Engineer: The target is Unc-45 myosin chaperone B from Clupeocephala, possibly just one domain of it: MTMGEIADPVQLKDEGNKHFQAGEIDKAIECYTKAIKFSKDKKALAVIYRNRSACFLKKVRILYTLQAYIKHILFQH

The starting antibody Fv, with its heavy (HC) and light (LC) chains each numbered sequentially, is: VH: QVQLQESGPGLVAPSQSLSITCTVSGFSLTSYPVNWVRQPPGKGLEWLGMIKPGGSTSYNSALKSRLSISKDNSKSQVFLKMNSLHTDDTARYYCARSNQVSFDYWGQGTTLTVSS VL: DIVLTQSPASLSASVGETVTITCRASGNINYGLAWYQQKQGKSPQLLVYYSFMLQDGVPSRFSGSGSGTQYSLKINSLQPDDFGSYYCQHKSRSSSTFGGGTKLEIK

Analyst: Every structure and outcome here comes from computation, and none from a binding measurement.

Engineer: The first mutant has glutamine in place of HC Asn99 and histidine in place of LC Met53. Is that a predicted gain or loss for binding?

Analyst: A large loss. In the starting design, our first reference, Asn99 in CDR-H3 rests against target Gln21, and Met53 in CDR-L2 against target Phe20 and Asn51. The mutant cannot be placed reliably on the target. Histidine may be too polar beside Phe20, but either swap could be responsible.

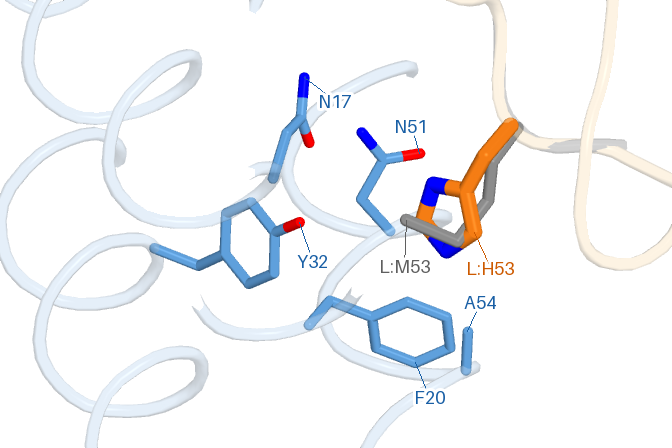
Histidine in place of LC Met53, overlaid on the earlier pose, with the old side chain gray, the new one orange, and target residues including Phe20 and Asn51 blue. The close-ups each come from a single predicted structure, whose polar contacts are dashed; some don't hold up in repeat predictions, and the text doesn't count them.

Engineer: Would you expect proline in place of LC Tyr50 to destabilise the complex?

Analyst: Yes, probably severely. This CDR-L2 tyrosine lies against target Phe20, Ala54 and Lys58, and with proline no credible pose emerges. Proline removes the broad aromatic face and may also distort the loop.

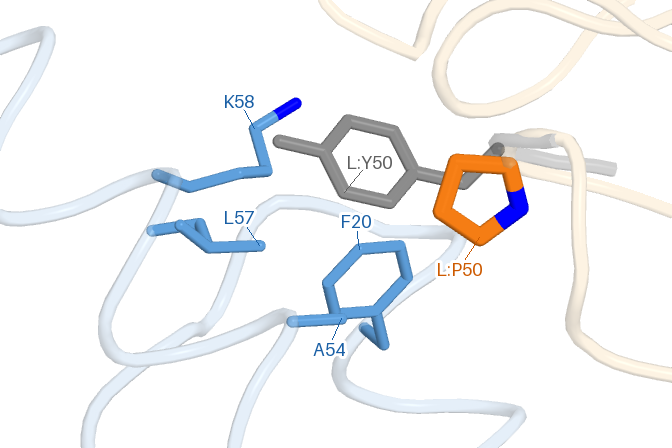
Proline in place of LC Tyr50, overlaid on the earlier pose near target Phe20, Ala54 and Lys58.

Engineer: True or false: glutamate in place of LC Asn30, with aspartate in place of LC Tyr31, weakens predicted binding.

Analyst: False, it strengthens it. In CDR-L1, Asn30 touches target Arg61 and Tyr31 touches target Leu57. Glu30 keeps its contact and adds a backbone hydrogen bond to Arg61, while Asp31 trades Leu57 for a salt bridge with that arginine. LC Tyr50 now hydrogen-bonds to it too. Negative charge plausibly suits this positive spot, and the pair enters the reference.

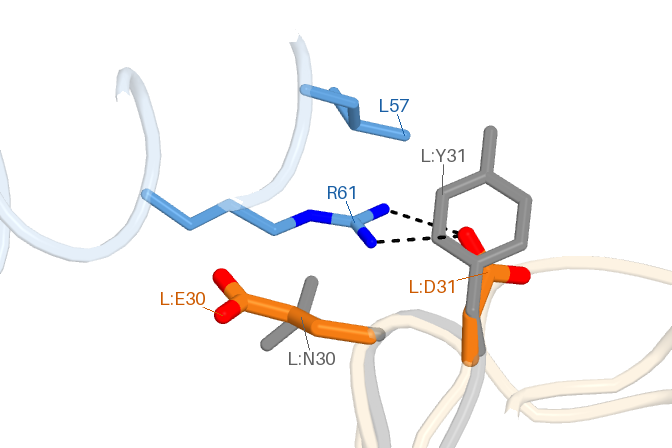
Glutamate and aspartate in place of LC Asn30 and Tyr31, beside target Leu57 and Arg61.

Engineer: Would phenylalanine in place of LC Tyr50, plus valine in place of LC Phe52, be a gain or a loss?

Analyst: A predicted loss. Phe50 still meets target Phe20 and Ala54, but lacks the hydroxyl for bonding to target Arg61. The smaller Val52 keeps target Arg50 but no longer reaches Ala54. Either could matter.

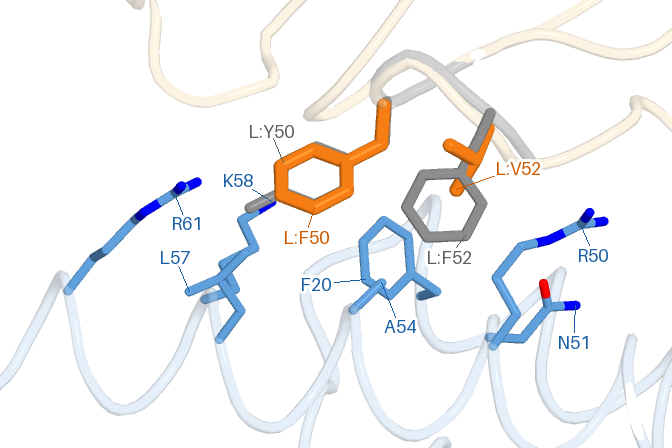
Phenylalanine and valine in place of LC Tyr50 and Phe52, with target Phe20, Arg50, Ala54 and Arg61.

Engineer: Should phenylalanine in place of LC Tyr49 destabilise the complex?

Analyst: No, it likely stabilises it, and this becomes the reference. The framework ring gives up its hydrogen bond to target Gln21, but stays against target Phe20 and Gln21 and now reaches Asn17. LC Leu54 gains a backbone hydrogen bond to Asn17, and LC Asp56 a salt bridge with target Lys18. Losing the hydroxyl may let this region settle more snugly.

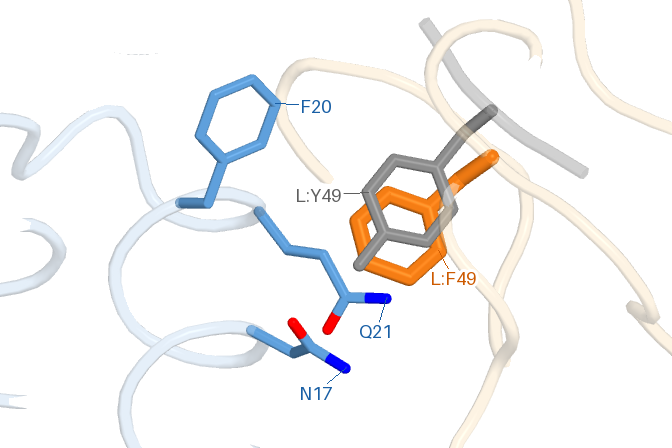
Phenylalanine in place of LC Tyr49, near target Asn17, Phe20 and Gln21.

Engineer: True or false: leucine in place of LC Tyr50 makes a weaker binder.

Analyst: True, far weaker in the prediction, with no dependable pose. Leucine is hydrophobic, but offers neither a flat ring for target Phe20 and Ala54 nor a hydroxyl for target Arg61, so greasiness alone seems insufficient.

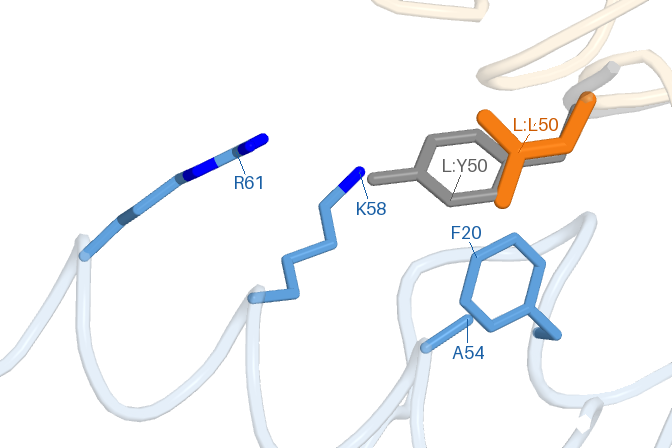
Leucine in place of LC Tyr50, with target Phe20, Ala54 and Arg61.

Engineer: Gain or loss for arginine in place of LC Tyr50, together with leucine in place of LC Phe52?

Analyst: A large predicted loss, and the binding mode becomes uncertain. Both rings covering target Ala54 are gone, and the new arginine may be repelled by target Lys58 and Arg61. Their separate costs are unknown.

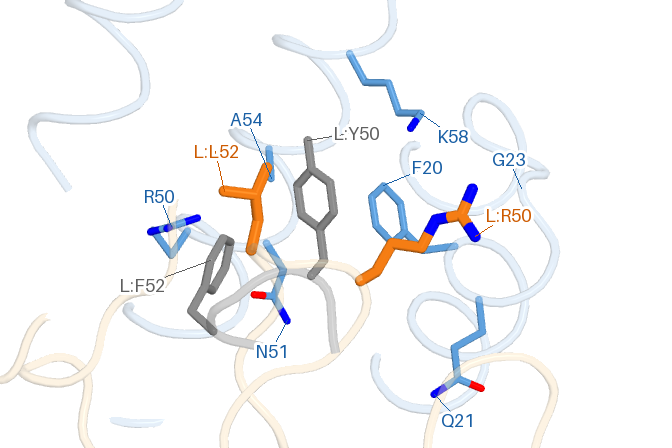
Arginine and leucine in place of LC Tyr50 and Phe52, near target Phe20, Arg50, Ala54 and Lys58.

Engineer: Would you expect phenylalanine in place of LC Met53 and leucine in place of LC Asp56 to destabilise the complex?

Analyst: No, the pair is likely stabilising, and both carry forward. Phe53 keeps target Phe20 and Asn51 and adds Ala54. Leu56 still touches target Asp14 without setting one negative charge beside another, though the salt bridge to target Lys18 goes. LC Phe52 gains a backbone hydrogen bond to target Arg50, while LC Leu54 loses its bond to Asn17. Fuller packing and less repulsion may both contribute.

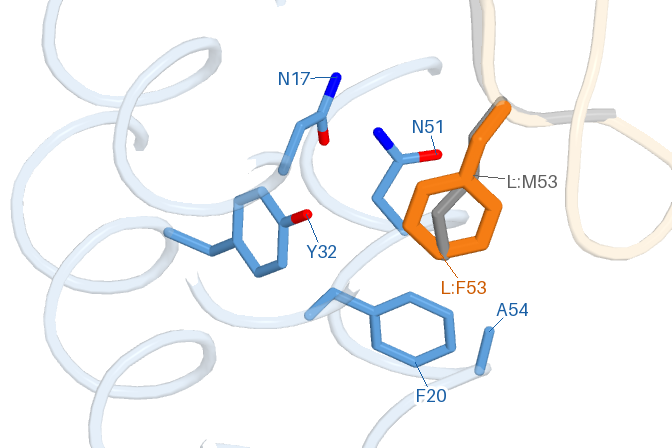
Phenylalanine in place of LC Met53, among target Phe20, Tyr32, Asn51 and Ala54.

Engineer: True or false: tyrosine in place of LC Phe53, with tryptophan in place of LC Leu56, weakens binding.

Analyst: True, predicted binding drops sharply and no trustworthy pose remains. The hydroxyl might crowd the space by target Phe20, Asn51 and Ala54, or tryptophan might be too bulky beside target Asp14.

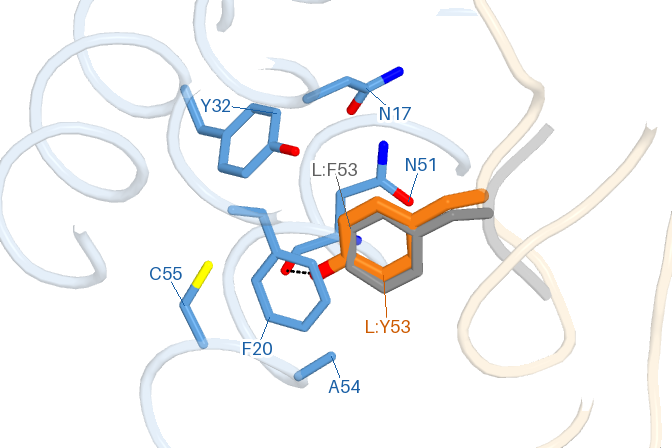
Tyrosine in place of LC Phe53, among target Phe20, Tyr32, Asn51 and Ala54.

Engineer: Is threonine in place of LC Phe53 a gain or a loss?

Analyst: A large computed loss, again without a convincing pose. Short, polar threonine probably cannot fill the space the ring occupies between target Phe20, Asn51 and Ala54.

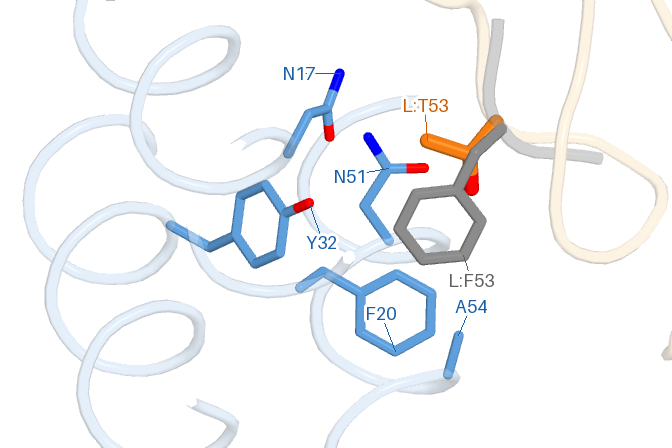
Threonine in place of LC Phe53, with target Phe20, Asn51 and Ala54.

Engineer: Would leucine in place of HC Asn99 destabilise the complex?

Analyst: Yes, likely by a lot. Leucine still touches target Gln21, but HC Gln100 loses contact with target Ala22, and HC Val101 with Gln21. Asparagine may help shape CDR-H3, though these modest changes hardly explain so large a drop.

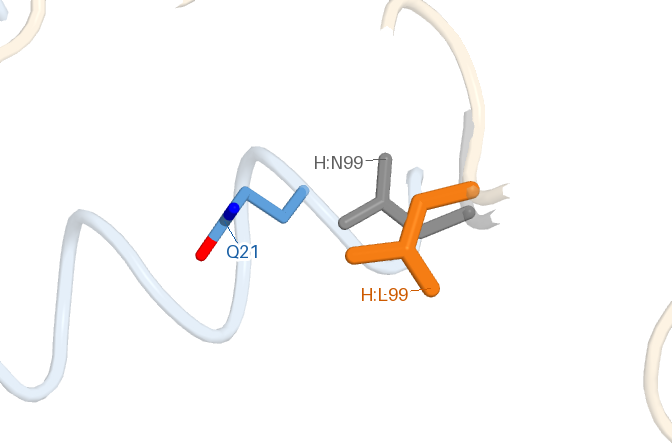
Leucine in place of HC Asn99, beside target Gln21.

Engineer: True or false: arginine in place of LC Phe52 weakens binding.

Analyst: True, it is predicted to be weaker. Arginine still touches target Arg50, but loses the backbone hydrogen bond to it and the contact with target Ala54. Pairing two positive side chains may add to the cost.

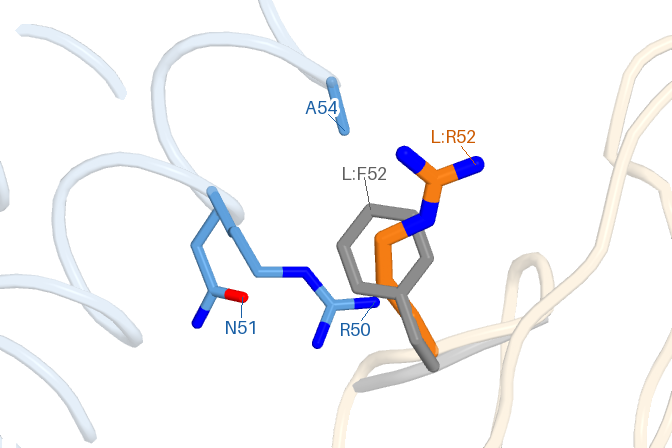
Arginine in place of LC Phe52, near target Arg50 and Ala54.

Engineer: And valine in place of LC Phe53, gain or loss?

Analyst: A large predicted loss. Where the ring sits firmly, valine only grazes target Asn17, Phe20, Asn51 and Ala54. LC Leu54 and Gly64 gain backbone hydrogen bonds to target Asn17 and Arg50 respectively, while LC Phe52 loses its own. The new bonds apparently cannot make up for an underfilled site.

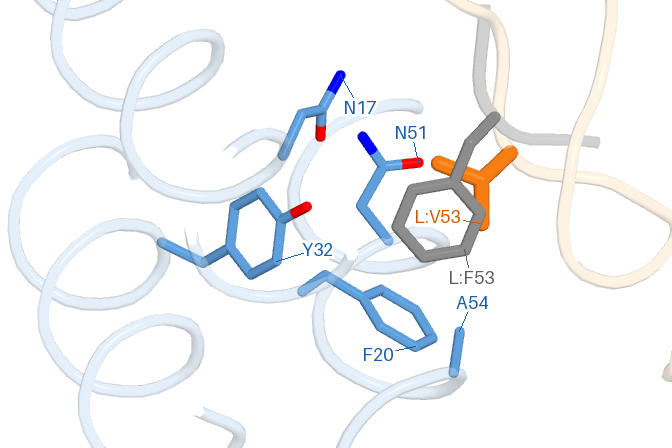
Valine in place of LC Phe53, with target Asn17, Phe20, Asn51 and Ala54.

Engineer: Would you expect tyrosine in place of LC Glu30 to destabilise the complex?

Analyst: No, stability likely stays about the same, so the reference keeps glutamate. Tyrosine preserves the packing and backbone hydrogen bond with target Arg61, although LC Tyr50 loses touch with target Lys58 and LC Phe52 loses its bond to target Arg50. Charge at LC position 30 seems dispensable.

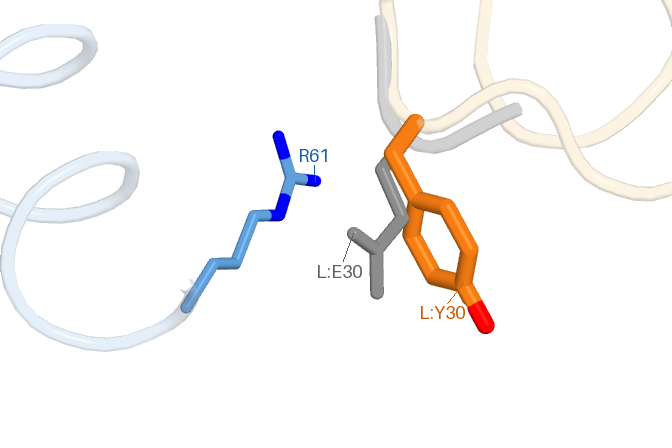
Tyrosine in place of LC Glu30, beside target Arg61.

Engineer: True or false: glutamine in place of LC Tyr50 makes a weaker binder.

Analyst: True, as modelled. Glutamine retains target Phe20 but loses Ala54, Lys58 and the hydrogen bond to Arg61. HC Val101 picks up a contact with Phe20, which seemingly cannot replace the ring's reach.

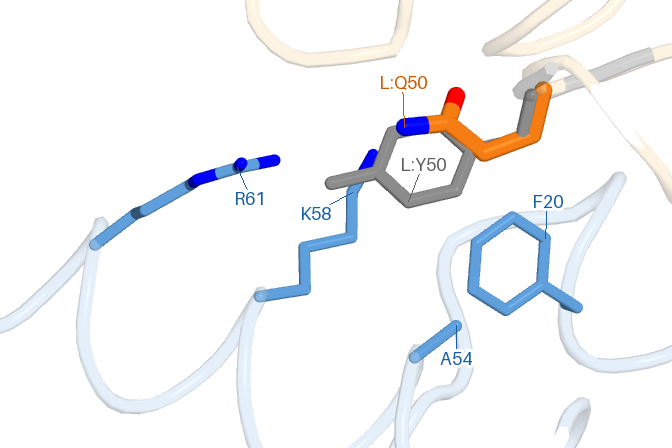
Glutamine in place of LC Tyr50, with target Phe20, Ala54, Lys58 and Arg61.

Engineer: Which design is best overall?

Analyst: The one carrying LC Glu30, Asp31, Phe49, Phe53 and Leu56. It has a confidently modelled interface and is predicted to bind far better than the start: VH: QVQLQESGPGLVAPSQSLSITCTVSGFSLTSYPVNWVRQPPGKGLEWLGMIKPGGSTSYNSALKSRLSISKDNSKSQVFLKMNSLHTDDTARYYCARSNQVSFDYWGQGTTLTVSS VL: DIVLTQSPASLSASVGETVTITCRASGNIEDGLAWYQQKQGKSPQLLVFYSFFLQLGVPSRFSGSGSGTQYSLKINSLQPDDFGSYYCQHKSRSSSTFGGGTKLEIK

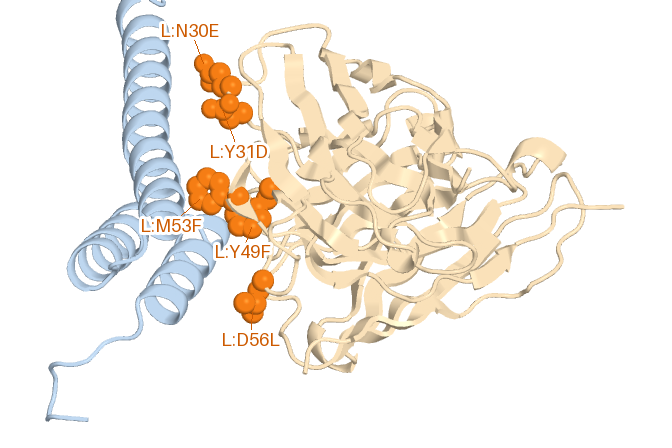
The whole final complex, with the target pale blue, the binder pale orange and the side chains that differ from the start as orange spheres.

Engineer: What does this target want from a binder?

Analyst: The predictions favor aromatic rings over the helical face around target Phe20 and Ala54: phenylalanine at LC 49, 52 and 53, and tyrosine at LC 50, where it also bonds to target Arg61. They favor aspartate at LC 31 beside that arginine and uncharged leucine at LC 56 beside target Asp14, though each comes only as part of a pair. LC 30 accepts glutamate or tyrosine. Target Gln21 is held by LC Gln55 and by HC Asn99, Gln100 and Val101, with asparagine the preferred residue of those tried at HC 99. The swaps to avoid are those that remove the ring at LC 50, put short side chains at LC 53, or bring positive charge near target Arg50 and, probably, Lys58 and Arg61.